User: An aspartate sits beside a hydrophobic patch on the helices of my target, a RelE/ParE family toxin from a Dyadobacter type II toxin-antitoxin system.

The target is: MARINWSEEARQDLDTIFLRLNSESLSYSKKWINDVFSKIELLEKFPNMGRTVPETRLTSIREILVGKYRVIYNVAKNNVIEIMAIRHSLRPLSEF

The starting nanobody is: EVQLVESGGGLVQPGGSLRLSCAASGFSFSSSYMSWVRQAPGKGLEWIGRIDTDGDTKYNPSLESLVTISRDNSKNTLYLQMNSLRAEDTATYYCARIYVIWTIGIDYFIYWGQGTTVTVSS

How do they meet?

Model: The nanobody's CDR3 loop hydrogen-bonds to that aspartate, Asp15, and covers target Leu14, Phe18, Leu19, Ile33 and Phe37, while CDR1 reaches target Glu41 and Glu44. Numbering is sequential along each chain, with no antibody scheme. Every structure and binding effect here comes from computation rather than measurement.

User: Binder Tyr99 in CDR3 hydrogen-bonds to target Asp15 and rests against Leu14, Phe18, Ile33 and Phe37. Is Tyr99 to His favourable or unfavourable for binding?

Model: Strongly unfavourable, by prediction. The mutant has no reliable placement, perhaps because the smaller, more polar ring cannot both fill the patch and reach the aspartate.

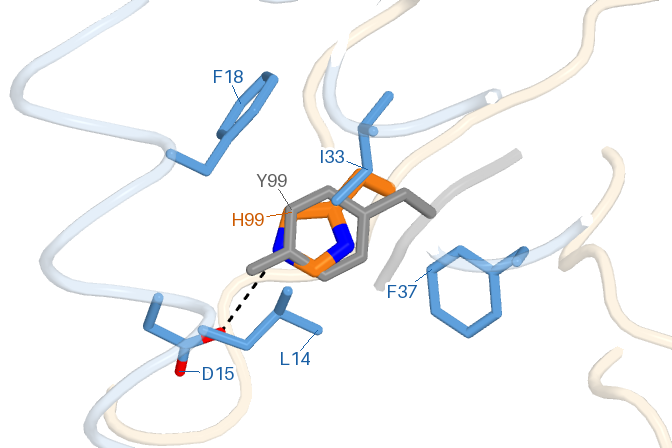
Tyr99 to His, with the old side chain gray, the new one orange, and target Leu14, Asp15, Phe18, Ile33 and Phe37 blue. Each close-up shows one of several predicted models, with close polar atoms joined by dashes; the text goes by what most predictions agree on, which may be fewer bonds.

User: Binder Arg97 in CDR3 hydrogen-bonds to target Asn34. Would the Arg97 to Gln mutant bind less well than the running best?

Model: No, it is predicted to bind better and becomes the running best. Glutamine keeps that bond. Binder Tyr108 gains a hydrogen bond to target Asn22 and packing against Asn22 and Lys30, while binder Ser31 loses its bond to target Glu44. A neutral side chain may suit this lysine-bearing helix better.

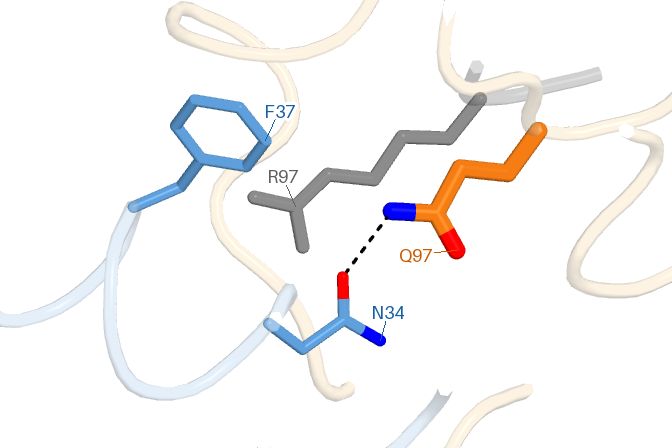
Arg97 to Gln, with target Asn34 and Phe37.

User: Binder Tyr108 in CDR3 now touches target Phe18, Asn22 and Lys30. Sort Tyr108 to Leu: stronger binder, weaker binder or no change?

Model: A much weaker binder, as modelled. Leucine retains only target Phe18, and binder Ile101 and Thr103 lose contacts too. It probably lacks the reach and hydroxyl to bridge these target residues.

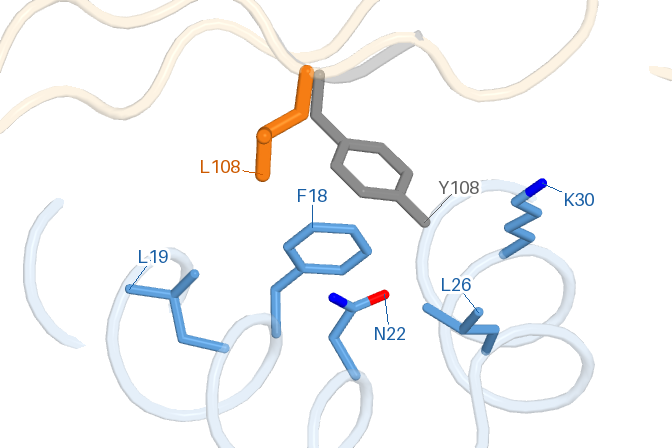
Tyr108 to Leu, with target Phe18, Asn22 and Lys30.

User: Back at binder Tyr99, between target Asp15 and the hydrophobic patch, what does Tyr99 to Leu do to the interaction?

Model: It greatly loosens the predicted interaction, leaving no dependable pose. Hydrophobicity alone seems unable to replace the ring and hydroxyl.

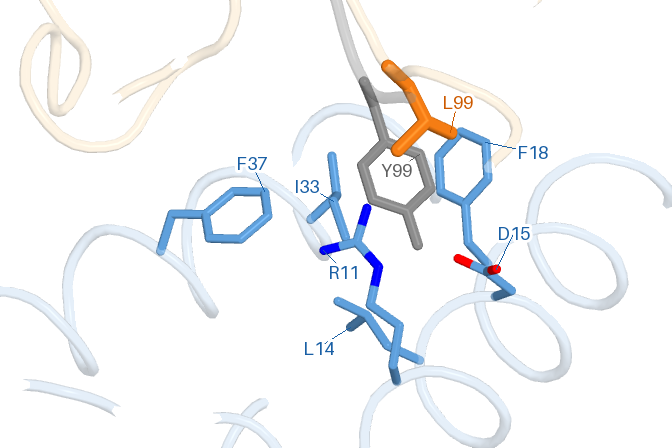
Tyr99 to Leu, laid onto the earlier pose, with target Asp15, Phe18 and Phe37.

User: Binder Val100 in CDR3 only grazes target Arg11 and Asp15. Should I expect Val100 to Ile to boost binding?

Model: No, expect a decline. Isoleucine merely brushes target Asp15, and such faint contacts do not explain the loss.

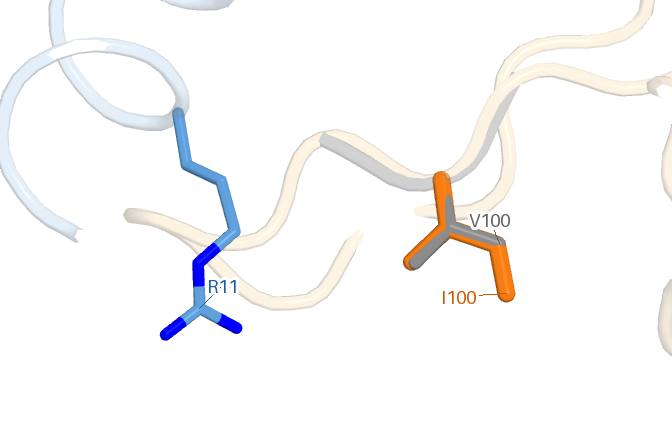
Val100 to Ile, with target Arg11.

User: Binder Thr103 in CDR3 lies against target Gln12 and Asp15, hydrogen-bonding to the latter through backbone and side chain. Is Thr103 to Pro favourable or unfavourable?

Model: Highly unfavourable in the prediction, with no convincing pose. Proline has neither a backbone NH nor a hydroxyl to offer the aspartate, and it may also distort the loop.

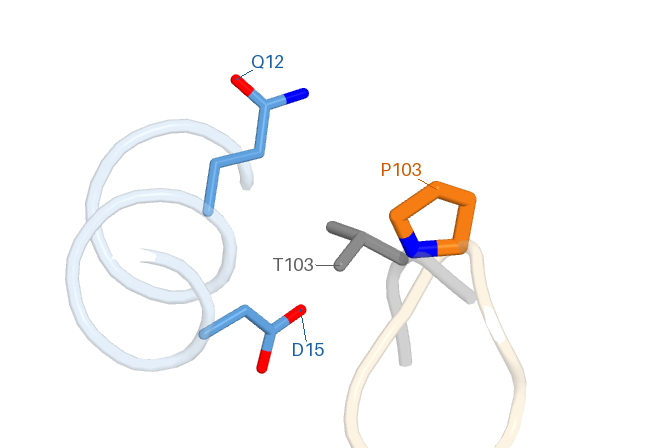
Thr103 to Pro, with target Gln12 and Asp15.

User: Binder Tyr99 spans target Leu14, Asp15, Phe18, Ile33 and Phe37. Would the Tyr99 to Ile mutant bind less well than the running best?

Model: Yes, far less well, as computed. Isoleucine keeps only target Phe18 and Ile33, the nanobody shifts, and binder Tyr108 leaves target Lys30. A short, branched side chain apparently fills this space poorly.

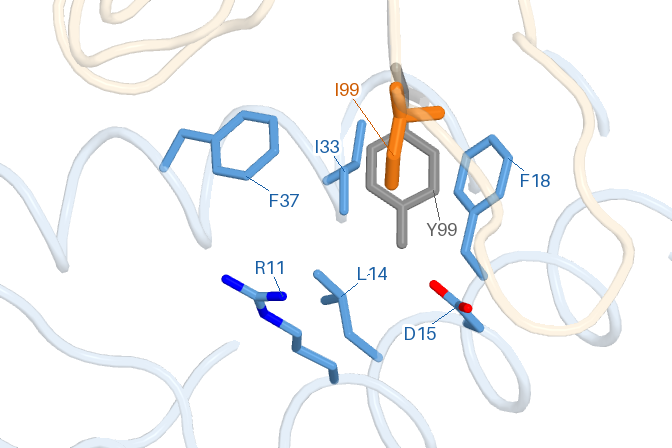
Tyr99 to Ile, with target Asp15, Phe18 and Ile33.

User: Binder Ile110 in CDR3 leans on target Lys30 and hydrogen-bonds to it through the backbone. Sort Ile110 to Glu: stronger, weaker or no change?

Model: A much weaker predicted binder, which cannot be placed reliably. Although glutamate could pair with lysine, this position probably needs nonpolar contact with the lysine's carbon chain.

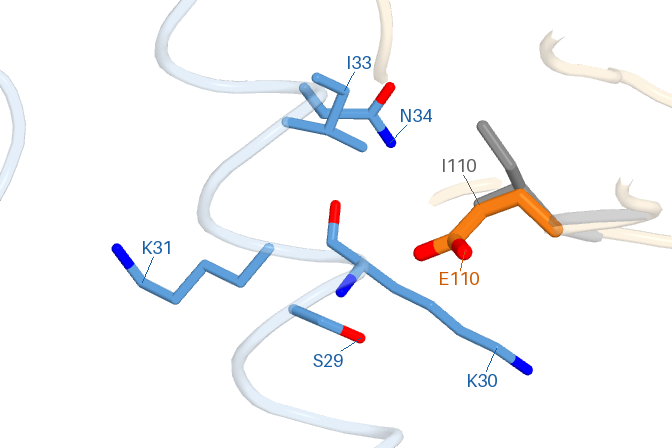
Ile110 to Glu, laid onto the earlier pose, with target Lys30, Lys31 and Ile33.

User: Binder Ser28 in CDR1 hydrogen-bonds to target Glu41. Say what Ser28 to Tyr does to the interaction.

Model: It loosens the modelled interaction. Tyrosine settles against target Ser38 instead, which presumably fails to repay the lost hydrogen bond.

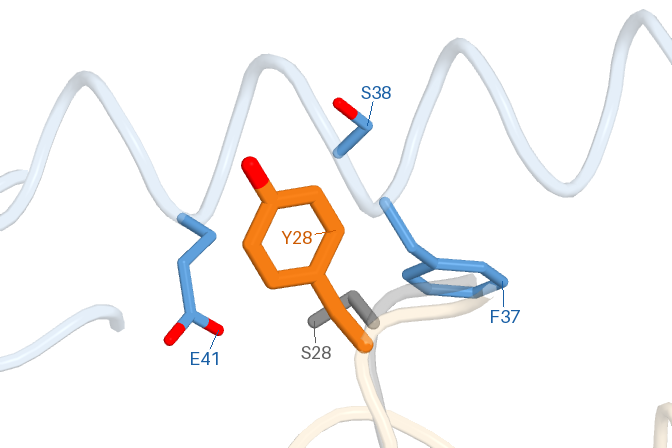
Ser28 to Tyr, with target Phe37, Ser38 and Glu41.

User: Binder Trp102 in CDR3 lies against target Arg11, and its backbone bonds to Asp15. Should I expect a boost from Trp102 to Asn?

Model: No, a decline is predicted. Asparagine only skims target Asp15, and binder Thr103 loses its hydrogen bonds to that residue. The indole's contact with arginine may hold this part of the loop in place.

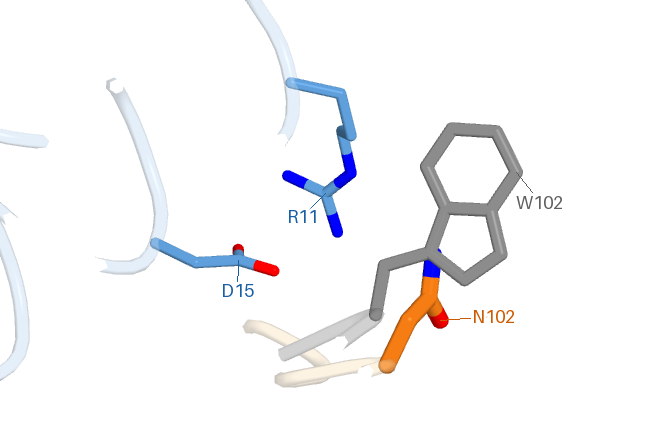
Trp102 to Asn, with target Arg11 and Asp15.

User: Binder Tyr108 contacts target Phe18 and Lys30 and hydrogen-bonds to Asn22. Is Tyr108 to Ile favourable or unfavourable?

Model: Very unfavourable, by prediction. Like leucine, isoleucine retains only target Phe18, and binder Thr103 loses contacts with target Gln12 and Asp15. The missing ring and hydroxyl are again the likely cause.

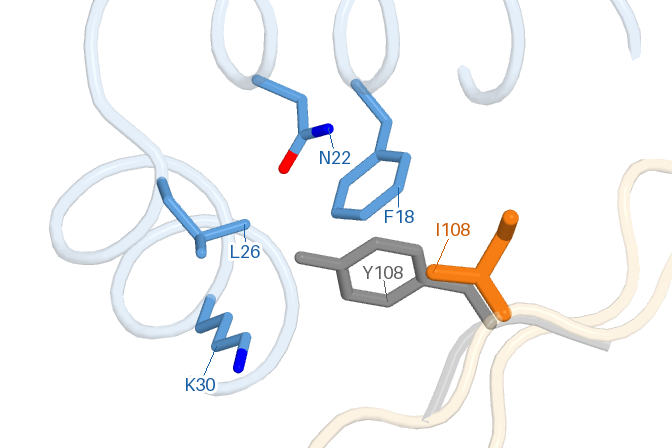
Tyr108 to Ile, with target Phe18, Asn22 and Lys30.

User: Binder Ile110 sits against target Lys30. Would the Ile110 to Ser mutant bind less well than the running best?

Model: Yes, it is expected to bind far less well, and no trustworthy pose emerges. Serine is uncharged, so lost nonpolar packing could explain both this result and the glutamate one.

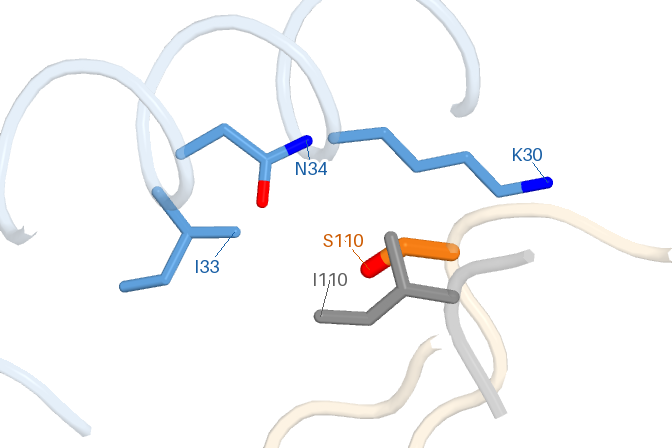
Ile110 to Ser, with target Lys30, Ile33 and Asn34.

User: At that same contact with target Lys30, sort binder Ile110 to Met: stronger, weaker or no change?

Model: A stronger binder, as predicted, so Met110 joins Gln97 in the running best. Methionine keeps the packing and backbone bond with target Lys30 and also reaches Ile33. Its longer, flexible, nonpolar chain probably fits the edge of the patch better.

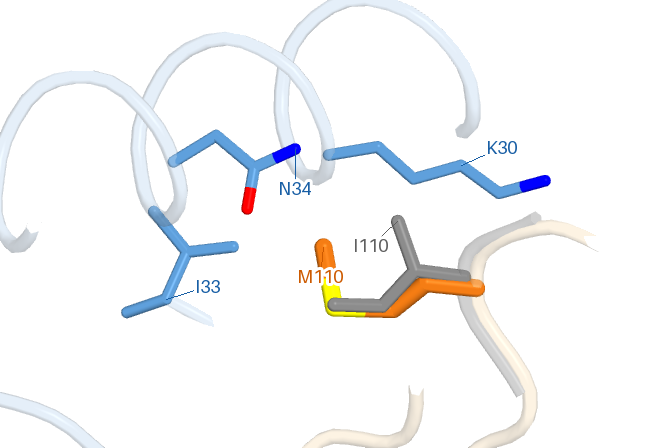
Ile110 to Met, with target Lys30, Ile33 and Asn34.

User: Binder Tyr99 still bonds to target Asp15 and covers the patch. What does Tyr99 to His do in this background?

Model: It loosens the computed interaction. Histidine now has a pose, touching target Phe18, Ile33 and Phe37, but it misses Leu14 and the Asp15 bond, which suggests it is too short.

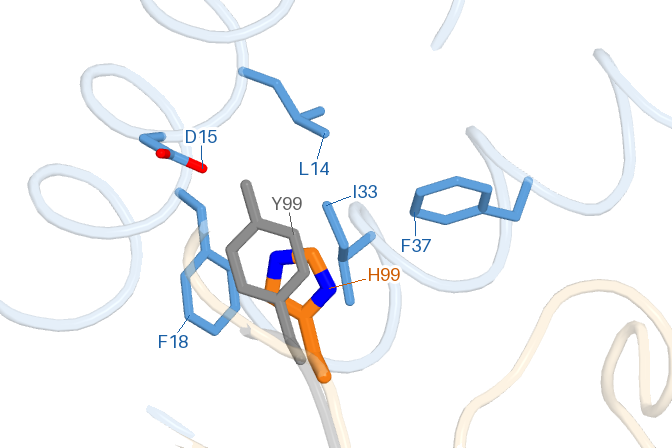
Tyr99 to His, with target Leu14, Asp15, Phe18, Ile33 and Phe37.

User: Binder Ile101 in CDR3 nestles against target Asp15, Phe18 and Leu19. Should Ile101 to Ala boost binding?

Model: No, expect a decline. Alanine scarcely reaches target Asp15. Binder Tyr108 picks up target Leu19 but loses its Asn22 bond and Lys30 contact, so isoleucine's bulk may also help position that tyrosine.

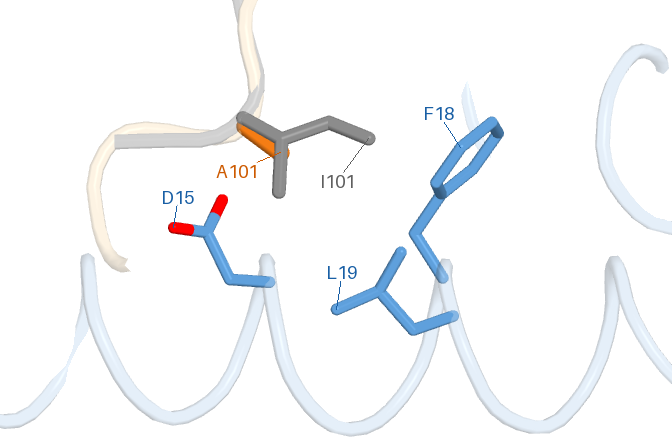
Ile101 to Ala, with target Asp15, Phe18 and Leu19.

User: Binder Ser31 in CDR1 touches target Phe37. Is Ser31 to Val favourable or unfavourable?

Model: Neither; the prediction looks neutral, and the substitution is not kept. Valine touches target Phe37 and Glu41, while binder Ser28 loses its contact with that phenylalanine. The gain and loss may cancel.

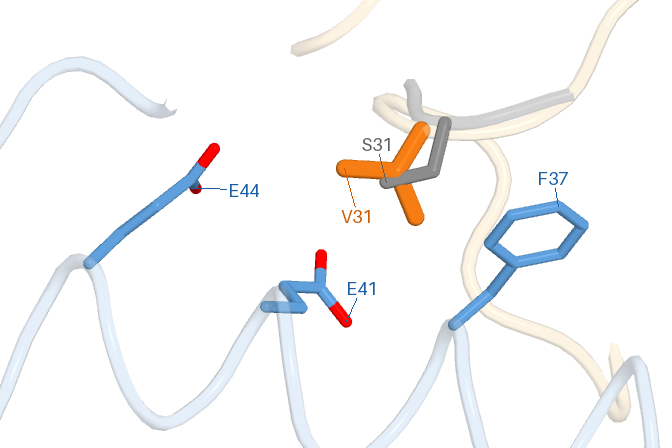
Ser31 to Val, with target Phe37, Glu41 and Glu44.

User: With binder Ser31 still against target Phe37, would the Ser31 to Asp mutant bind less well than the running best?

Model: Yes, far less well by prediction, and its placement is uncertain. Repulsion from nearby target Glu41 and Glu44 is a plausible reason, since uncharged valine is tolerated.

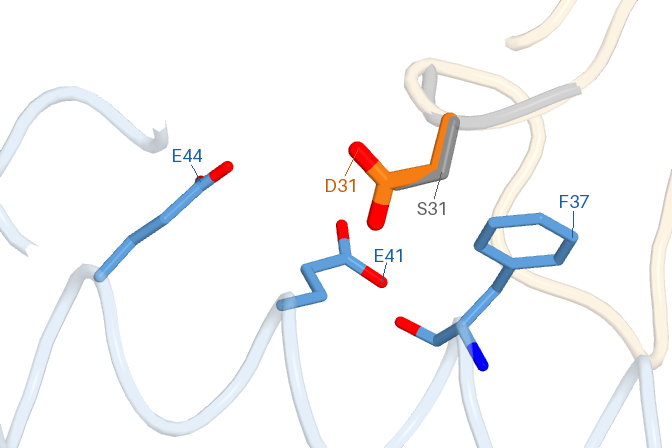
Ser31 to Asp, laid onto the earlier pose, with target Phe37, Glu41 and Glu44.

User: Binder Tyr108 bridges target Phe18, Asn22 and Lys30. Sort Tyr108 to Asn: stronger, weaker or no change?

Model: A much weaker binder, as computed, with no settled pose. A short polar side chain fares poorly, as the aliphatic ones do, suggesting that this position needs tyrosine's combination of reach, ring and hydroxyl.

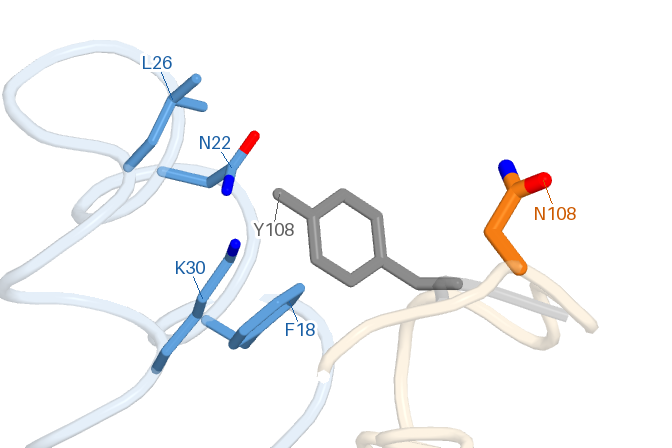
Tyr108 to Asn, laid onto the earlier pose, with target Phe18, Asn22 and Lys30.

User: Which design is best overall?

Model: The one carrying Arg97 to Gln and Ile110 to Met. It is predicted to bind far better than the start, with moderate confidence in the modelled interface.

Its sequence is: EVQLVESGGGLVQPGGSLRLSCAASGFSFSSSYMSWVRQAPGKGLEWIGRIDTDGDTKYNPSLESLVTISRDNSKNTLYLQMNSLRAEDTATYYCAQIYVIWTIGIDYFMYWGQGTTVTVSS

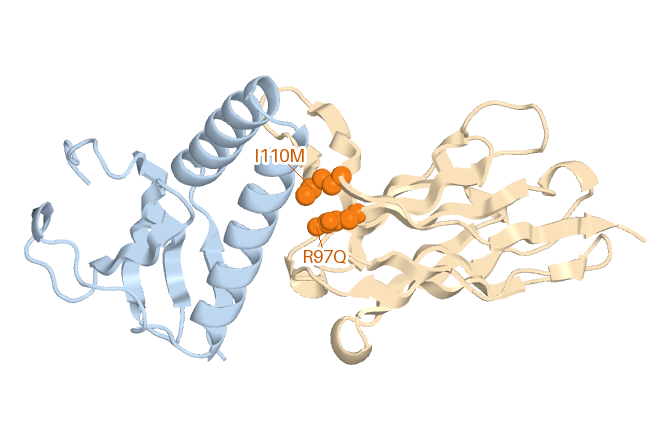
The final complex, with the target pale blue, the binder pale orange, and binder Gln97 and Met110 as orange spheres.

User: What does this target want from a binder?

Model: The predictions favour an interface carried by CDR3, with hydrogen bonds around target Asp15 and close packing over the neighbouring hydrophobic patch. They favour tyrosine at binder positions 99 and 108, where a ring packs while a hydroxyl can reach target Asp15 or Asn22, respectively. Between them, binder Ile101 supplies nonpolar bulk, Trp102 a broad face against target Arg11, and Thr103 hydrogen-bond donors for the aspartate. A neutral amide suits binder position 97, beside target Asn34, and a long, flexible, nonpolar chain suits position 110, beside target Lys30 and Ile33.

On the binder, the predictions argue against smaller replacements for either tyrosine, Ile101 or Trp102, and against isoleucine at 100, proline at 103, and small polar or acidic residues at 110. In CDR1 they favour small, uncharged side chains, so avoid a bulky ring at 28 and a negative charge at 31, near the target's glutamates.